The target here is a RelE/ParE family toxin from Capnocytophaga, one half of a type II toxin-antitoxin system; the sequence shown may be a single domain of it. The binder is a nanobody, a small single-domain antibody that usually grips its target with three loops, CDR1, CDR2 and CDR3. Residues in both chains are numbered sequentially along the sequences shown, not by an antibody scheme.

Target sequence: MDTLKIVWLPQARIQFHEIITYWAEELESVSYVQKIREDVQRVLEILKFSPRIGRTVEDTNEEVRRVTILRNYSIFYKWVEDYHEIQIIAFWDNRNDPNKLDLSY

Starting binder sequence: EVQLVESGGGLVQAGGSLGLSCSASGLVDSIILTGWYRQAPGKQREFVARISRSGRKKYADTVKGRFTISRDNAKNTVYLQMNSLKPEDTAVYYCSSLTSDAEEYWGQGTLVTVSS

Co-folded model of the target and the binder:
């Protein structure tokens, strides 16, 4: 089957690592980290076949989409059809200051 | 990938002491948390102790004051010193590591038997 490739851009990779490291340090959080991993993987597998499932984000010229996981995190992504890929541009803790979110990739 | 190998298990009398080691190899720089878990026959695996990359330590209430976790970064090895051992500490002890990519790795386990 011809599926889209998932590409994590550097900002998103760093944000993901920071969130995972935070939960590993603050709690007995192996189980919660596992839940984050599982839900992220589930969403990414869906995006490989259904790139339009995320809601479009205002003021991004409809190029950026958002999926929320575990109520508290969002995956921001672009579907780049010419490259046959889904680019993950941010992995965001929804409790953070939204003015610090950079979607200009 | 990360590979974990436990060592140091054995038979010990109640009140005695035993030290366990967990040696890590592979992409060890990605490890953010290493812990010890144990599983007695017929029971679910339970948390024993953990140490984070920053050196924060946590212990299960049942082992607090008796067990000490530590790390030697030069050897990529995490230790569990077990003192004042009780028969209820008898279990297979597993080392587990979590990486910044949220991947979990496990060793094969080492048996600790505490005789009364």
């Amino acid at each position: 089957m011809d599926t889209l490739k998932i590409v994590w851009l550097p900002q998103a990779r760093i944000q993901f690592h920071e969130i995972i490291t935070y939960w590993a340090e603050e709690l007995e959080s192996v189980s919660y980290v596992q839940k984050i991993r599982e839900d992220v993987q589930r969403v990414l597998e869906i995006l490989k076949f259904s790139p339009r499932i995320g809601r479009t984000v205002e003021d991004t010229n409809e190029e950026v989409r958002r999926v929320t996981i575990l109520r508290n995190y969002s995956i921001f992504y672009k579907w780049v059809e010419d490259y046959h890929e889904i680019q993950i541009i941010a992995f965001w803790d929804n409790r953070n200051d939204p003015n610090k979110l950079d979607l200009s990739y | 990938e990360v590979q974990l190998v436990e060592s140091g298990g054995g038979l010990v009398q109640a009140g005695g002491s035993l030290g366990l080691s967990c040696s890590a190899s592979g992409l060890v720089d990605s490890i953010i948390l290493t812990g010890w878990y144990r599983q007695a026959p017929g029971k679910q695996r339970e948390f024993v102790a953990r140490i984070s990359r920053s050196g924060r330590k946590k212990y299960a209430d049942t082992v607090k004051g008796r067990f000490t976790i530590s790390r030697d970064n030069a050897k990529n090895t995490v230790y569990l010193q077990m003192n004042s051992l009780k028969p209820e500490d008898t279990a297979v002890y597993y080392c587990s590591s979590l990486t910044s990519d949220a991947e979990e790795y496990w060793g094969q386990g080492t048996l600790v038997t505490v005789s009364s």

Everything below, poses and binding outcomes alike, comes from computer prediction; nothing was measured at the bench.

In the modelled complex, the starting nanobody sits across helices of the toxin and a nearby loop. From CDR1, binder I32 rests against target I20, T21 and A24, and L33 touches A24. CDR2 faces an acidic patch: binder S52 and S54 meet target E25, while R56 forms a salt bridge with E26 and a hydrogen bond to the backbone of E25. CDR3 covers the rest. Binder L98 touches target V33, S100 touches H17, D101 pairs with R13 and H17, A102 nestles among F16, I20 and R37, E103 forms a salt bridge with R37, and E104 hydrogen-bonds to Q34.

Each round puts one or more mutations into the best design so far, called the template. The starting design is the first template. Try to answer each question before reading the result.

Is the A102F variant worth synthesizing if my goal is tighter binding?

Result: No, it is predicted to bind much worse, so the template stays as it is. Binder A102, in CDR3, has a tiny side chain set against target F16, I20 and R37, and its backbone hydrogen-bonds to R37. The model finds no reliable placement for F102, so there are no new contacts to compare. A likely reason is size: a phenyl ring needs far more room than a methyl group.

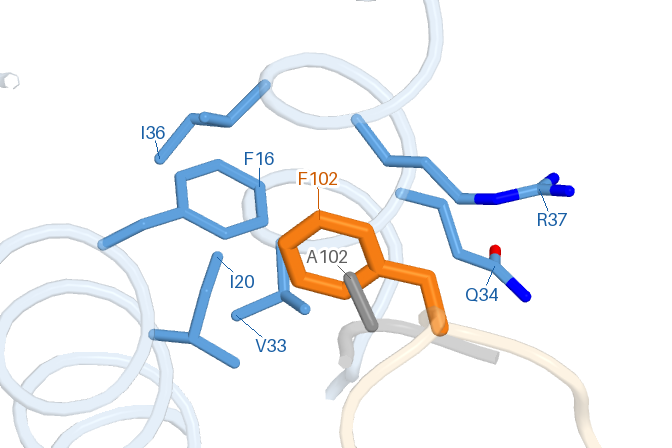
A102F in close-up, with the old side chain in gray, the new one in orange and target residues including F16, I20 and R37 in blue. Only one of the repeated predictions is pictured each time, with dashes for its possible hydrogen bonds; the text follows the consensus of the predictions, so the two can differ.

Does I32E/R53K/S54D leave the binding affinity of the binder intact?

Result: No, affinity is predicted to drop sharply, and the template is kept. Binder I32 sits on target I20, T21 and A24. In CDR2, R53 only grazes T21 and E25, while S54 hydrogen-bonds to E25 through both its backbone and its side chain. The variant's pose is too uncertain to read. R53K keeps its positive charge, but the other two mutations add negative charge near the acidic E25, which probably repels. The round cannot say which mutation matters most.

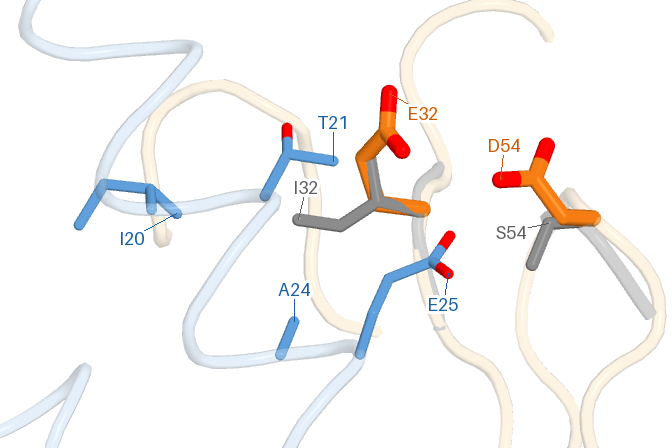
I32E and S54D laid onto the earlier design's pose, near target I20, T21, A24 and E25.

Does S100R/A102S weaken or strengthen binding to the target?

Result: It weakens binding, by a wide margin in the prediction, and neither mutation is carried forward. Both positions are in CDR3: binder S100 lies against target H17, and A102 against F16, I20 and R37. No trustworthy arrangement emerges for the pair. Serine is only slightly larger than alanine, whereas arginine is far bulkier than serine, so crowding at position 100 is a reasonable suspicion. With both changed at once, it remains a suspicion.

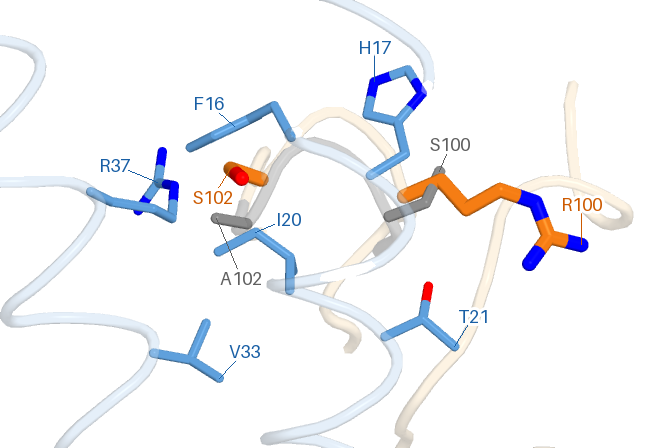
A102S and S100R in close-up, with target residues including H17, I20 and R37.

I am working through a panel of designs and would really appreciate your view: does S54R/D101R make the binder stick better to the target?

Result: No, it is predicted to make binding worse, and the template is unchanged. Binder S54 makes its hydrogen bonds to target E25. Binder D101, in CDR3, forms a salt bridge with target R13 and a hydrogen bond to H17. The new contacts cannot be read with confidence, but D101R puts a positive charge where a negative one had faced R13, so attraction probably becomes repulsion. What S54R contributes is unclear, since the two mutations came together.

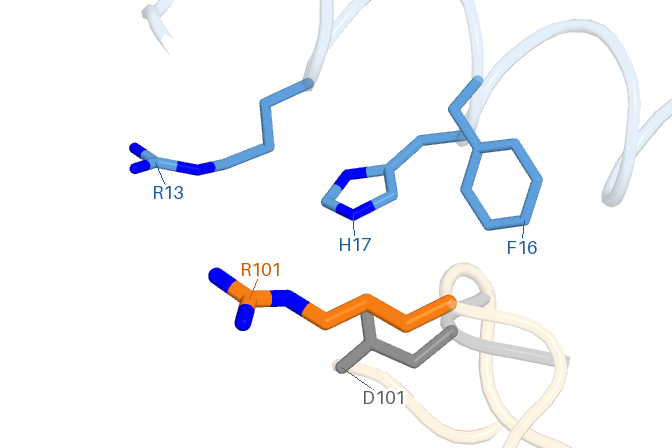
D101R in close-up, with target R13, F16 and H17.

True or false: R50Y makes the binder a weaker binder of the target.

Result: True, it is predicted to become much weaker, so R50 stays. In the template this CDR2 arginine makes only slight contact with target E28, and the model offers no dependable position for Y50. Tyrosine lacks arginine's positive charge, which may matter beside an acidic residue. Even so, such a light contact does not fully explain so large a predicted loss.

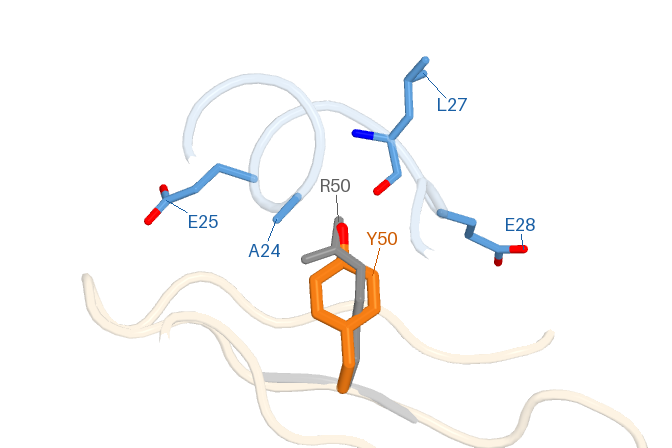
R50Y laid onto the earlier design's pose, near target A24, E25, L27 and E28.

Is the R50E/D101P variant worth synthesizing if my goal is tighter binding?

Result: No, it probably binds much worse according to the prediction, and the template holds. Binder R50 lies near target E28, and D101 holds R13 and H17. The variant's contacts are unresolved. Charge offers a plausible account: R50E sets an acid near an acid, and proline has no charge with which to answer R13. The two effects cannot be separated here.

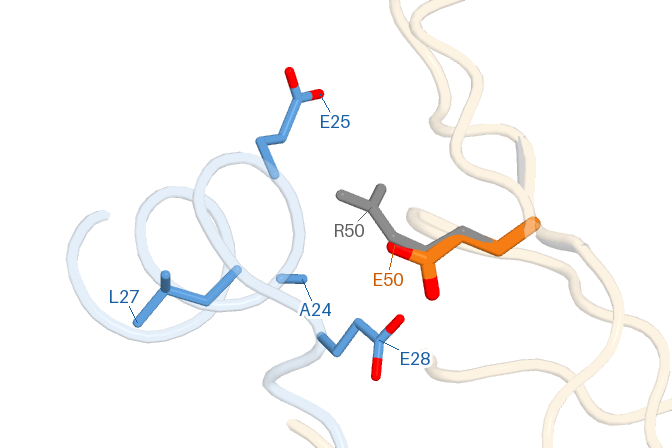
R50E laid onto the earlier design's pose, near target A24, E25, L27 and E28.

Does K58N/D101Q leave the binding affinity of the binder intact?

Result: No, affinity is predicted to drop, and neither mutation is kept. Binder K58, in CDR2, lightly meets target E28, while D101 pairs with R13 and H17. No clear picture of the new side chains is available. Both mutations swap a charged residue for a neutral one opposite a target residue of the opposite charge, so weaker electrostatic attraction is the likely link. How the loss divides between them is unknown.

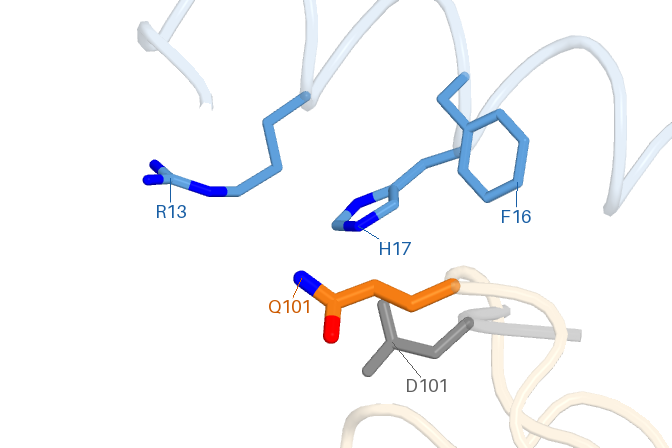
D101Q in close-up, with target R13, F16 and H17.

Does S100T weaken or strengthen binding to the target?

Result: Neither; predicted binding holds steady, and the template keeps S100. This time the model does give a readable pose: T100 rests on target H17 just as S100 did. Threonine is also small and polar, only a little larger than serine, which probably explains why so little changes.

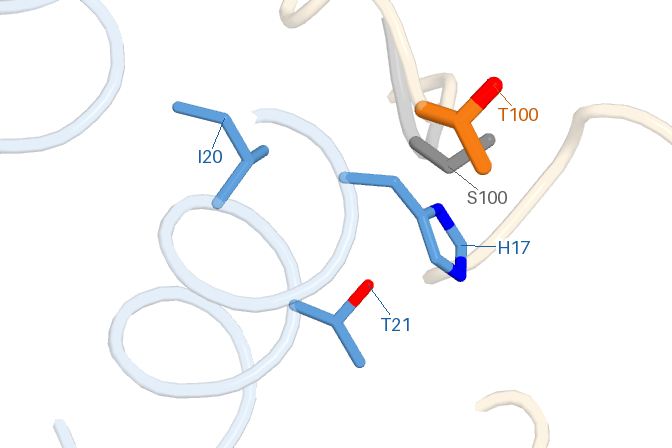
S100T in close-up, with target H17, I20 and T21.

I am working through a panel of designs and would really appreciate your view: does S52K/L98W make the binder stick better to the target?

Result: No, it is predicted to make binding much worse, and the template stands. Binder S52, in CDR2, touches target E25; L98, in CDR3, touches V33. The new contacts stay undefined. Lysine's positive charge looks compatible with E25 on paper, so the bulk of tryptophan at position 98 may be the larger problem. The paired mutations do not prove it.

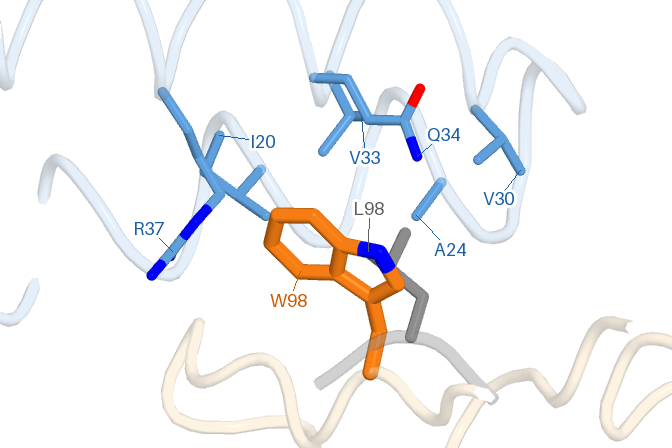
L98W in close-up, with target residues including V30, V33 and Q34.

True or false: L33Y/K58N/A102Q makes the binder a weaker binder of the target.

Result: True, it is predicted to become much weaker, and all three mutations are dropped. Binder L33, in CDR1, touches target A24; K58 brushes E28; A102 sits among F16, I20 and R37. Again the model cannot place the variant convincingly. Glutamine is larger and more polar than alanine, a poor match for a snug spot beside F16 and I20, but the other two mutations may share the blame.

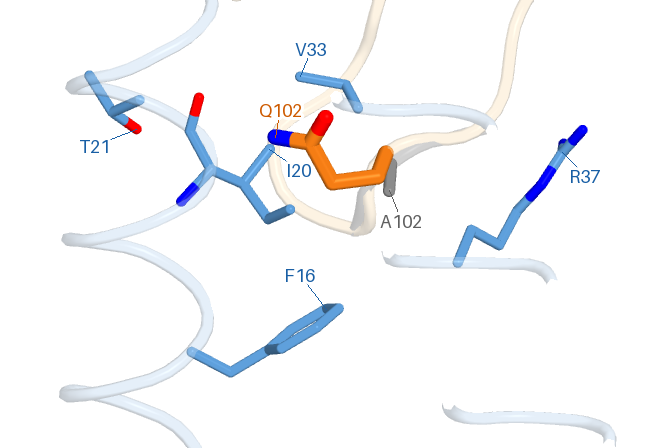
A102Q laid onto the earlier design's pose, near target residues including F16, I20 and R37.

Is the L33W/S100I/D101L variant worth synthesizing if my goal is tighter binding?

Result: No, it is expected to bind much worse, and the template does not move. Binder L33 contacts target A24, S100 contacts H17, and D101 holds R13 and H17. Where the replacements would settle is not clear. Leucine at position 101 cannot form a salt bridge with R13, which probably costs something. The contributions of W33 and I100 remain hidden.

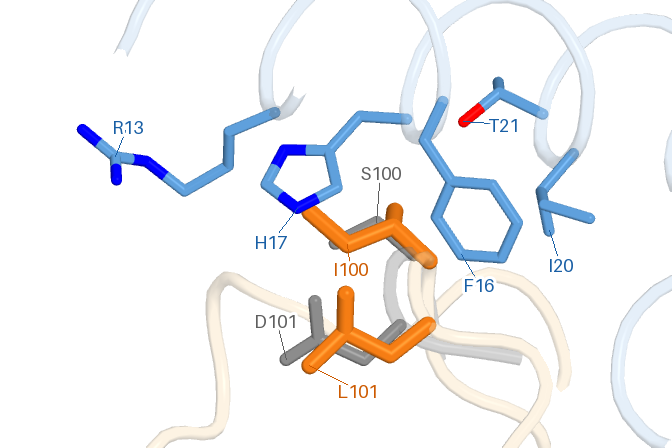
S100I and D101L in close-up, with target residues including R13, F16 and H17.

Does E103P leave the binding affinity of the binder intact?

Result: No, affinity is predicted to fall steeply, so E103 remains in the template. This CDR3 glutamate forms a salt bridge with target R37. The model has no firm view of P103, but proline is uncharged and cannot replace that bridge, a likely part of the loss. As the only mutation in the round, E103P accounts for the whole predicted drop.

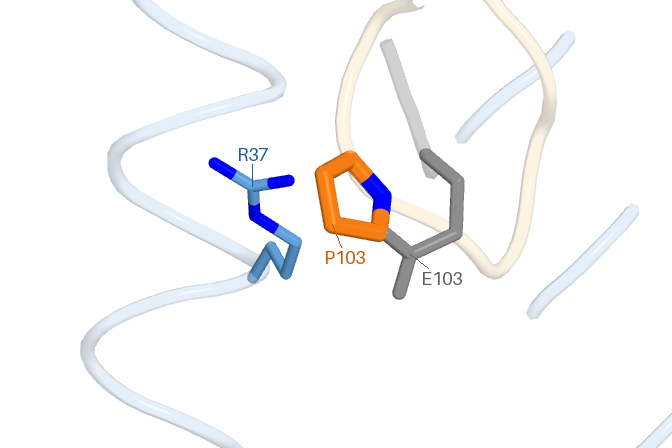
E103P laid onto the earlier design's pose, near target R37.

Does I32N/D101W weaken or strengthen binding to the target?

Result: It strengthens binding in the prediction, and both mutations are carried forward. Binder N32 gains a hydrogen bond to target T21 but gives up the old contacts with I20 and A24. W101 loses the salt bridge to R13, yet now lies against W8, R13, F16 and H17, keeps a hydrogen bond to H17, and adds a backbone hydrogen bond to R37. Nearby, binder R50 now hydrogen-bonds to the backbone of L27 and rests on E28, while A102 loses its contact with F16. A broad aromatic side chain plausibly suits a surface containing W8, F16 and H17, though this round alone cannot assign the credit.

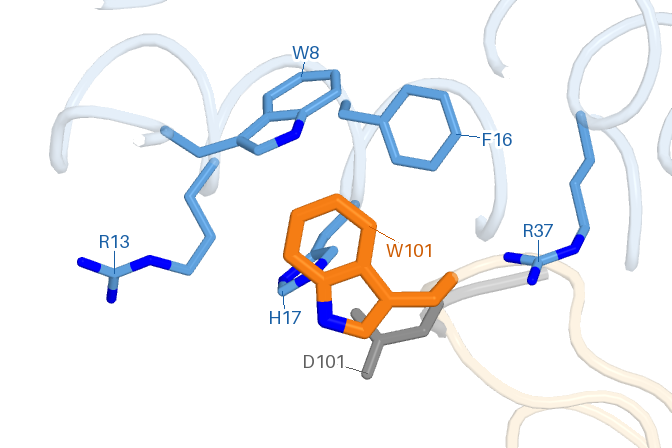
D101W in close-up, with target W8, R13, F16, H17 and R37.

I am working through a panel of designs and would really appreciate your view: does L98F make the binder stick better to the target?

Result: No, it is predicted to make binding worse, and the template, now with N32 and W101, keeps L98. Binder L98 touches target V30 and V33; F98 touches both and reaches Q34 as well. Elsewhere, R50 loses its contact with E28. The larger ring may disturb its surroundings, but the contacts at position 98 do not themselves explain the loss.

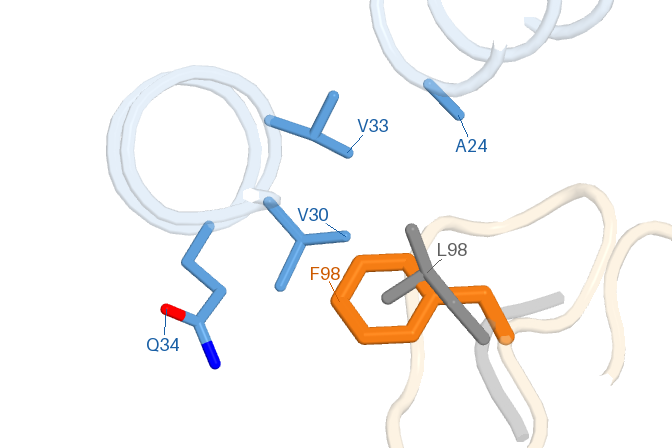
L98F in close-up, with target A24, V30, V33 and Q34.

True or false: W101Y makes the binder a weaker binder of the target.

Result: True, it is predicted to become much weaker, and W101 stays. In the template W101 spans target W8, R13, F16 and H17, with hydrogen bonds to H17 and, from its backbone, to R37. No solid placement is found for Y101. Tyrosine is aromatic too, but smaller, so aromatic character alone seems not to be enough. Here a single mutation isolates the predicted effect.

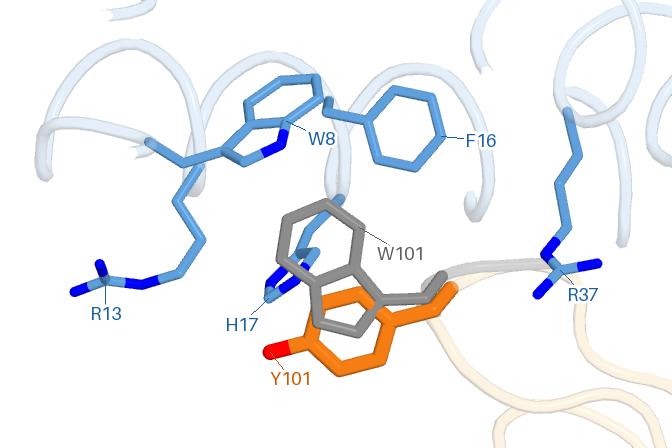
W101Y in close-up, with target W8, R13, F16, H17 and R37.

Is the W101M/A102E/E104H variant worth synthesizing if my goal is tighter binding?

Result: No, it probably binds much worse, by the model's reckoning, and the template is retained. Binder W101 covers its aromatic neighbors, A102 touches target I20 and R37, and E104 hydrogen-bonds to Q34. The variant's own contacts cannot be trusted. Methionine lacks tryptophan's aromatic rings, a likely handicap beside W8 and F16. A102E and E104H may add to the loss, and nothing here separates them.

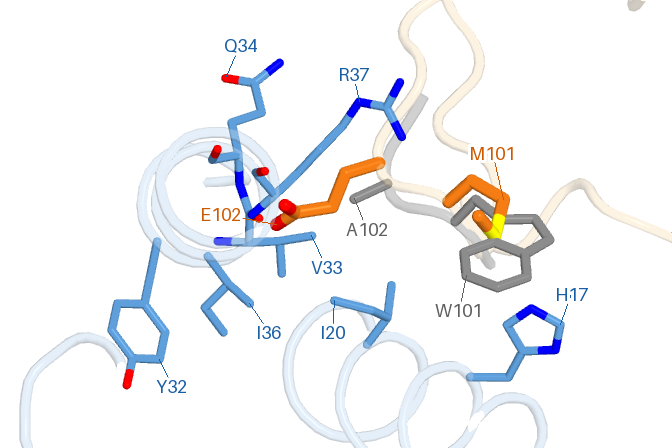
A102E and W101M laid onto the earlier design's pose, near target residues including H17, I20, V33 and R37.

Does K57L/K58R/S100N leave the binding affinity of the binder intact?

Result: No, affinity is actually predicted to increase, and all three mutations join the template. Binder K58 hydrogen-bonds to the backbone of target E26 and rests on E28; R58 keeps both contacts and adds a hydrogen bond to the backbone of E25. N100 still lies against H17, as S100 did. Position 57 has no steady target contact before or after. Arginine keeps the positive charge and offers more hydrogen-bonding capacity, so K58R is a plausible contributor, but no round tests it alone.

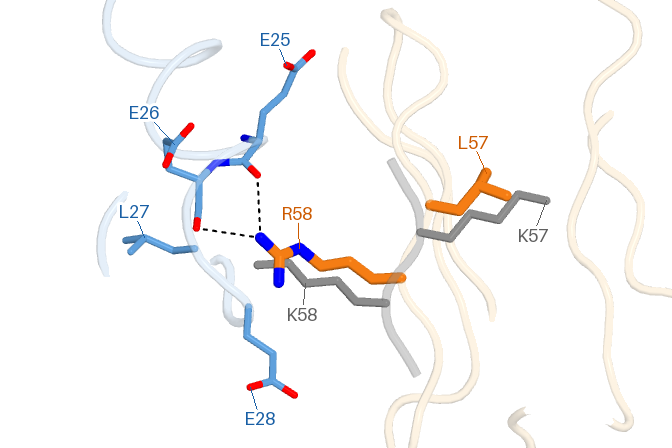
K58R and K57L in close-up, with target E25, E26, L27 and E28.

Does R58F/A102S weaken or strengthen binding to the target?

Result: It weakens binding, according to the prediction, and the template keeps R58 and A102. Binder F58 still touches target E28 but loses the hydrogen bonds to the backbones of E25 and E26, which a phenylalanine side chain cannot make. S102 keeps I20 and R37 and gains a hydrogen bond to the backbone of V33. Around them, N32 gains A24, R53 gains a backbone hydrogen bond to E25, and R50 trades its L27 and E28 contacts for V30. The lost bonds at position 58 are a likely cause, though not an isolated one.

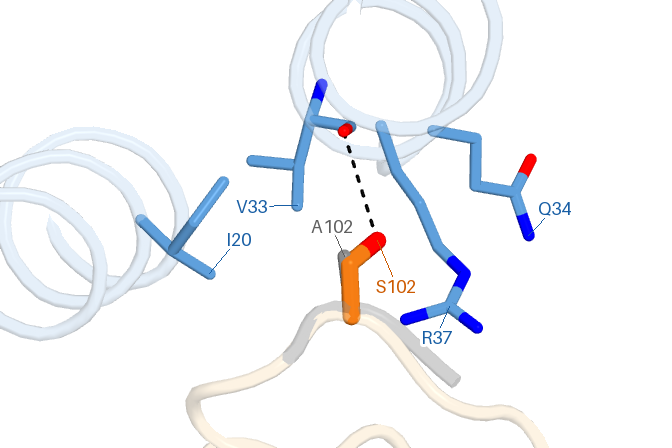
A102S in close-up, with target I20, V33, Q34 and R37.

I am working through a panel of designs and would really appreciate your view: does N32I make the binder stick better to the target?

Result: Yes, it is predicted to improve binding, and I32 enters the template. Binder N32 had a hydrogen bond to target T21 and little else; I32 gives that up and regains I20 and A24 while still touching T21. A greasy side chain probably suits this mostly nonpolar spot better than a polar one. The mutation restores the starting residue, which hints that the earlier gain from I32N/D101W owed more to W101.

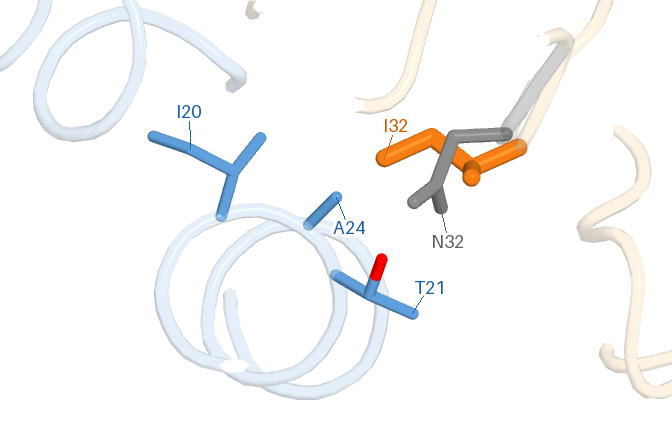
N32I in close-up, with target I20, T21 and A24.

This last template is the best design overall, predicted to bind far more strongly than the starting one. It differs from the start by K57L, K58R, S100N and D101W.

Final binder sequence: EVQLVESGGGLVQAGGSLGLSCSASGLVDSIILTGWYRQAPGKQREFVARISRSGRLRYADTVKGRFTISRDNAKNTVYLQMNSLKPEDTAVYYCSSLTNWAEEYWGQGTLVTVSS

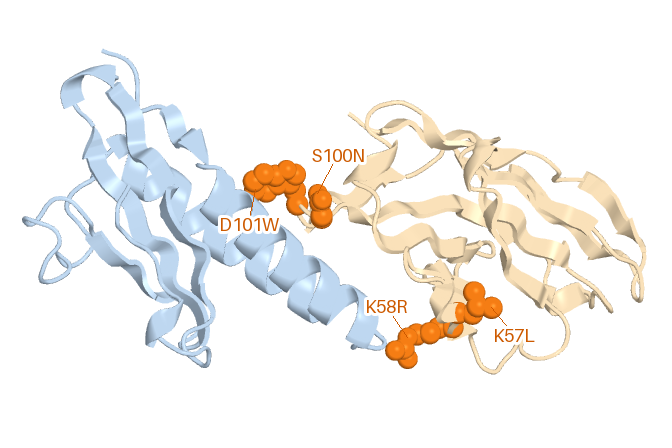
The whole final complex, with the target in pale blue, the binder in pale orange and the side chains that differ from the start shown as orange spheres.

What does this target want from a binder? The predictions favor a large aromatic side chain at binder position 101, against target W8, R13, F16 and H17. Tryptophan is the best residue tried there, and tyrosine alone brings a large predicted loss. Position 32 favors a nonpolar side chain against I20, T21 and A24: isoleucine is predicted to beat asparagine in a direct comparison.

The acidic stretch E25, E26 and E28 calls for positive charge and hydrogen bonding. Arginine at binder position 50 is well supported, since R50Y alone is predicted to be costly. Arginine at 56 keeps its salt bridge to E26 but was never varied. Arginine at 58 looks favorable, though its evidence comes only from combined mutations. Serines at 52 and 54 hydrogen-bond to E25 in the final model; their replacements also came only in combinations, so their importance is likely rather than shown.

Position 102 favors a small residue beside I20 and R37. Phenylalanine alone is predicted to be very harmful, while serine has been tried only alongside other mutations. Position 100, against H17, appears to accept small polar residues: threonine changes little, and asparagine sits in the best design. Leucine is preferred over phenylalanine at 98. Proline at 103 is best avoided, although that test was made before W101 arrived, and E103 has no listed contact in the final model.

In short, the predictions favor broad aromatic cover over W8 and F16, a greasy contact at I20 and A24, and arginines along the acidic edge. They advise against bulk at position 102 and against removing the positive charge at position 50.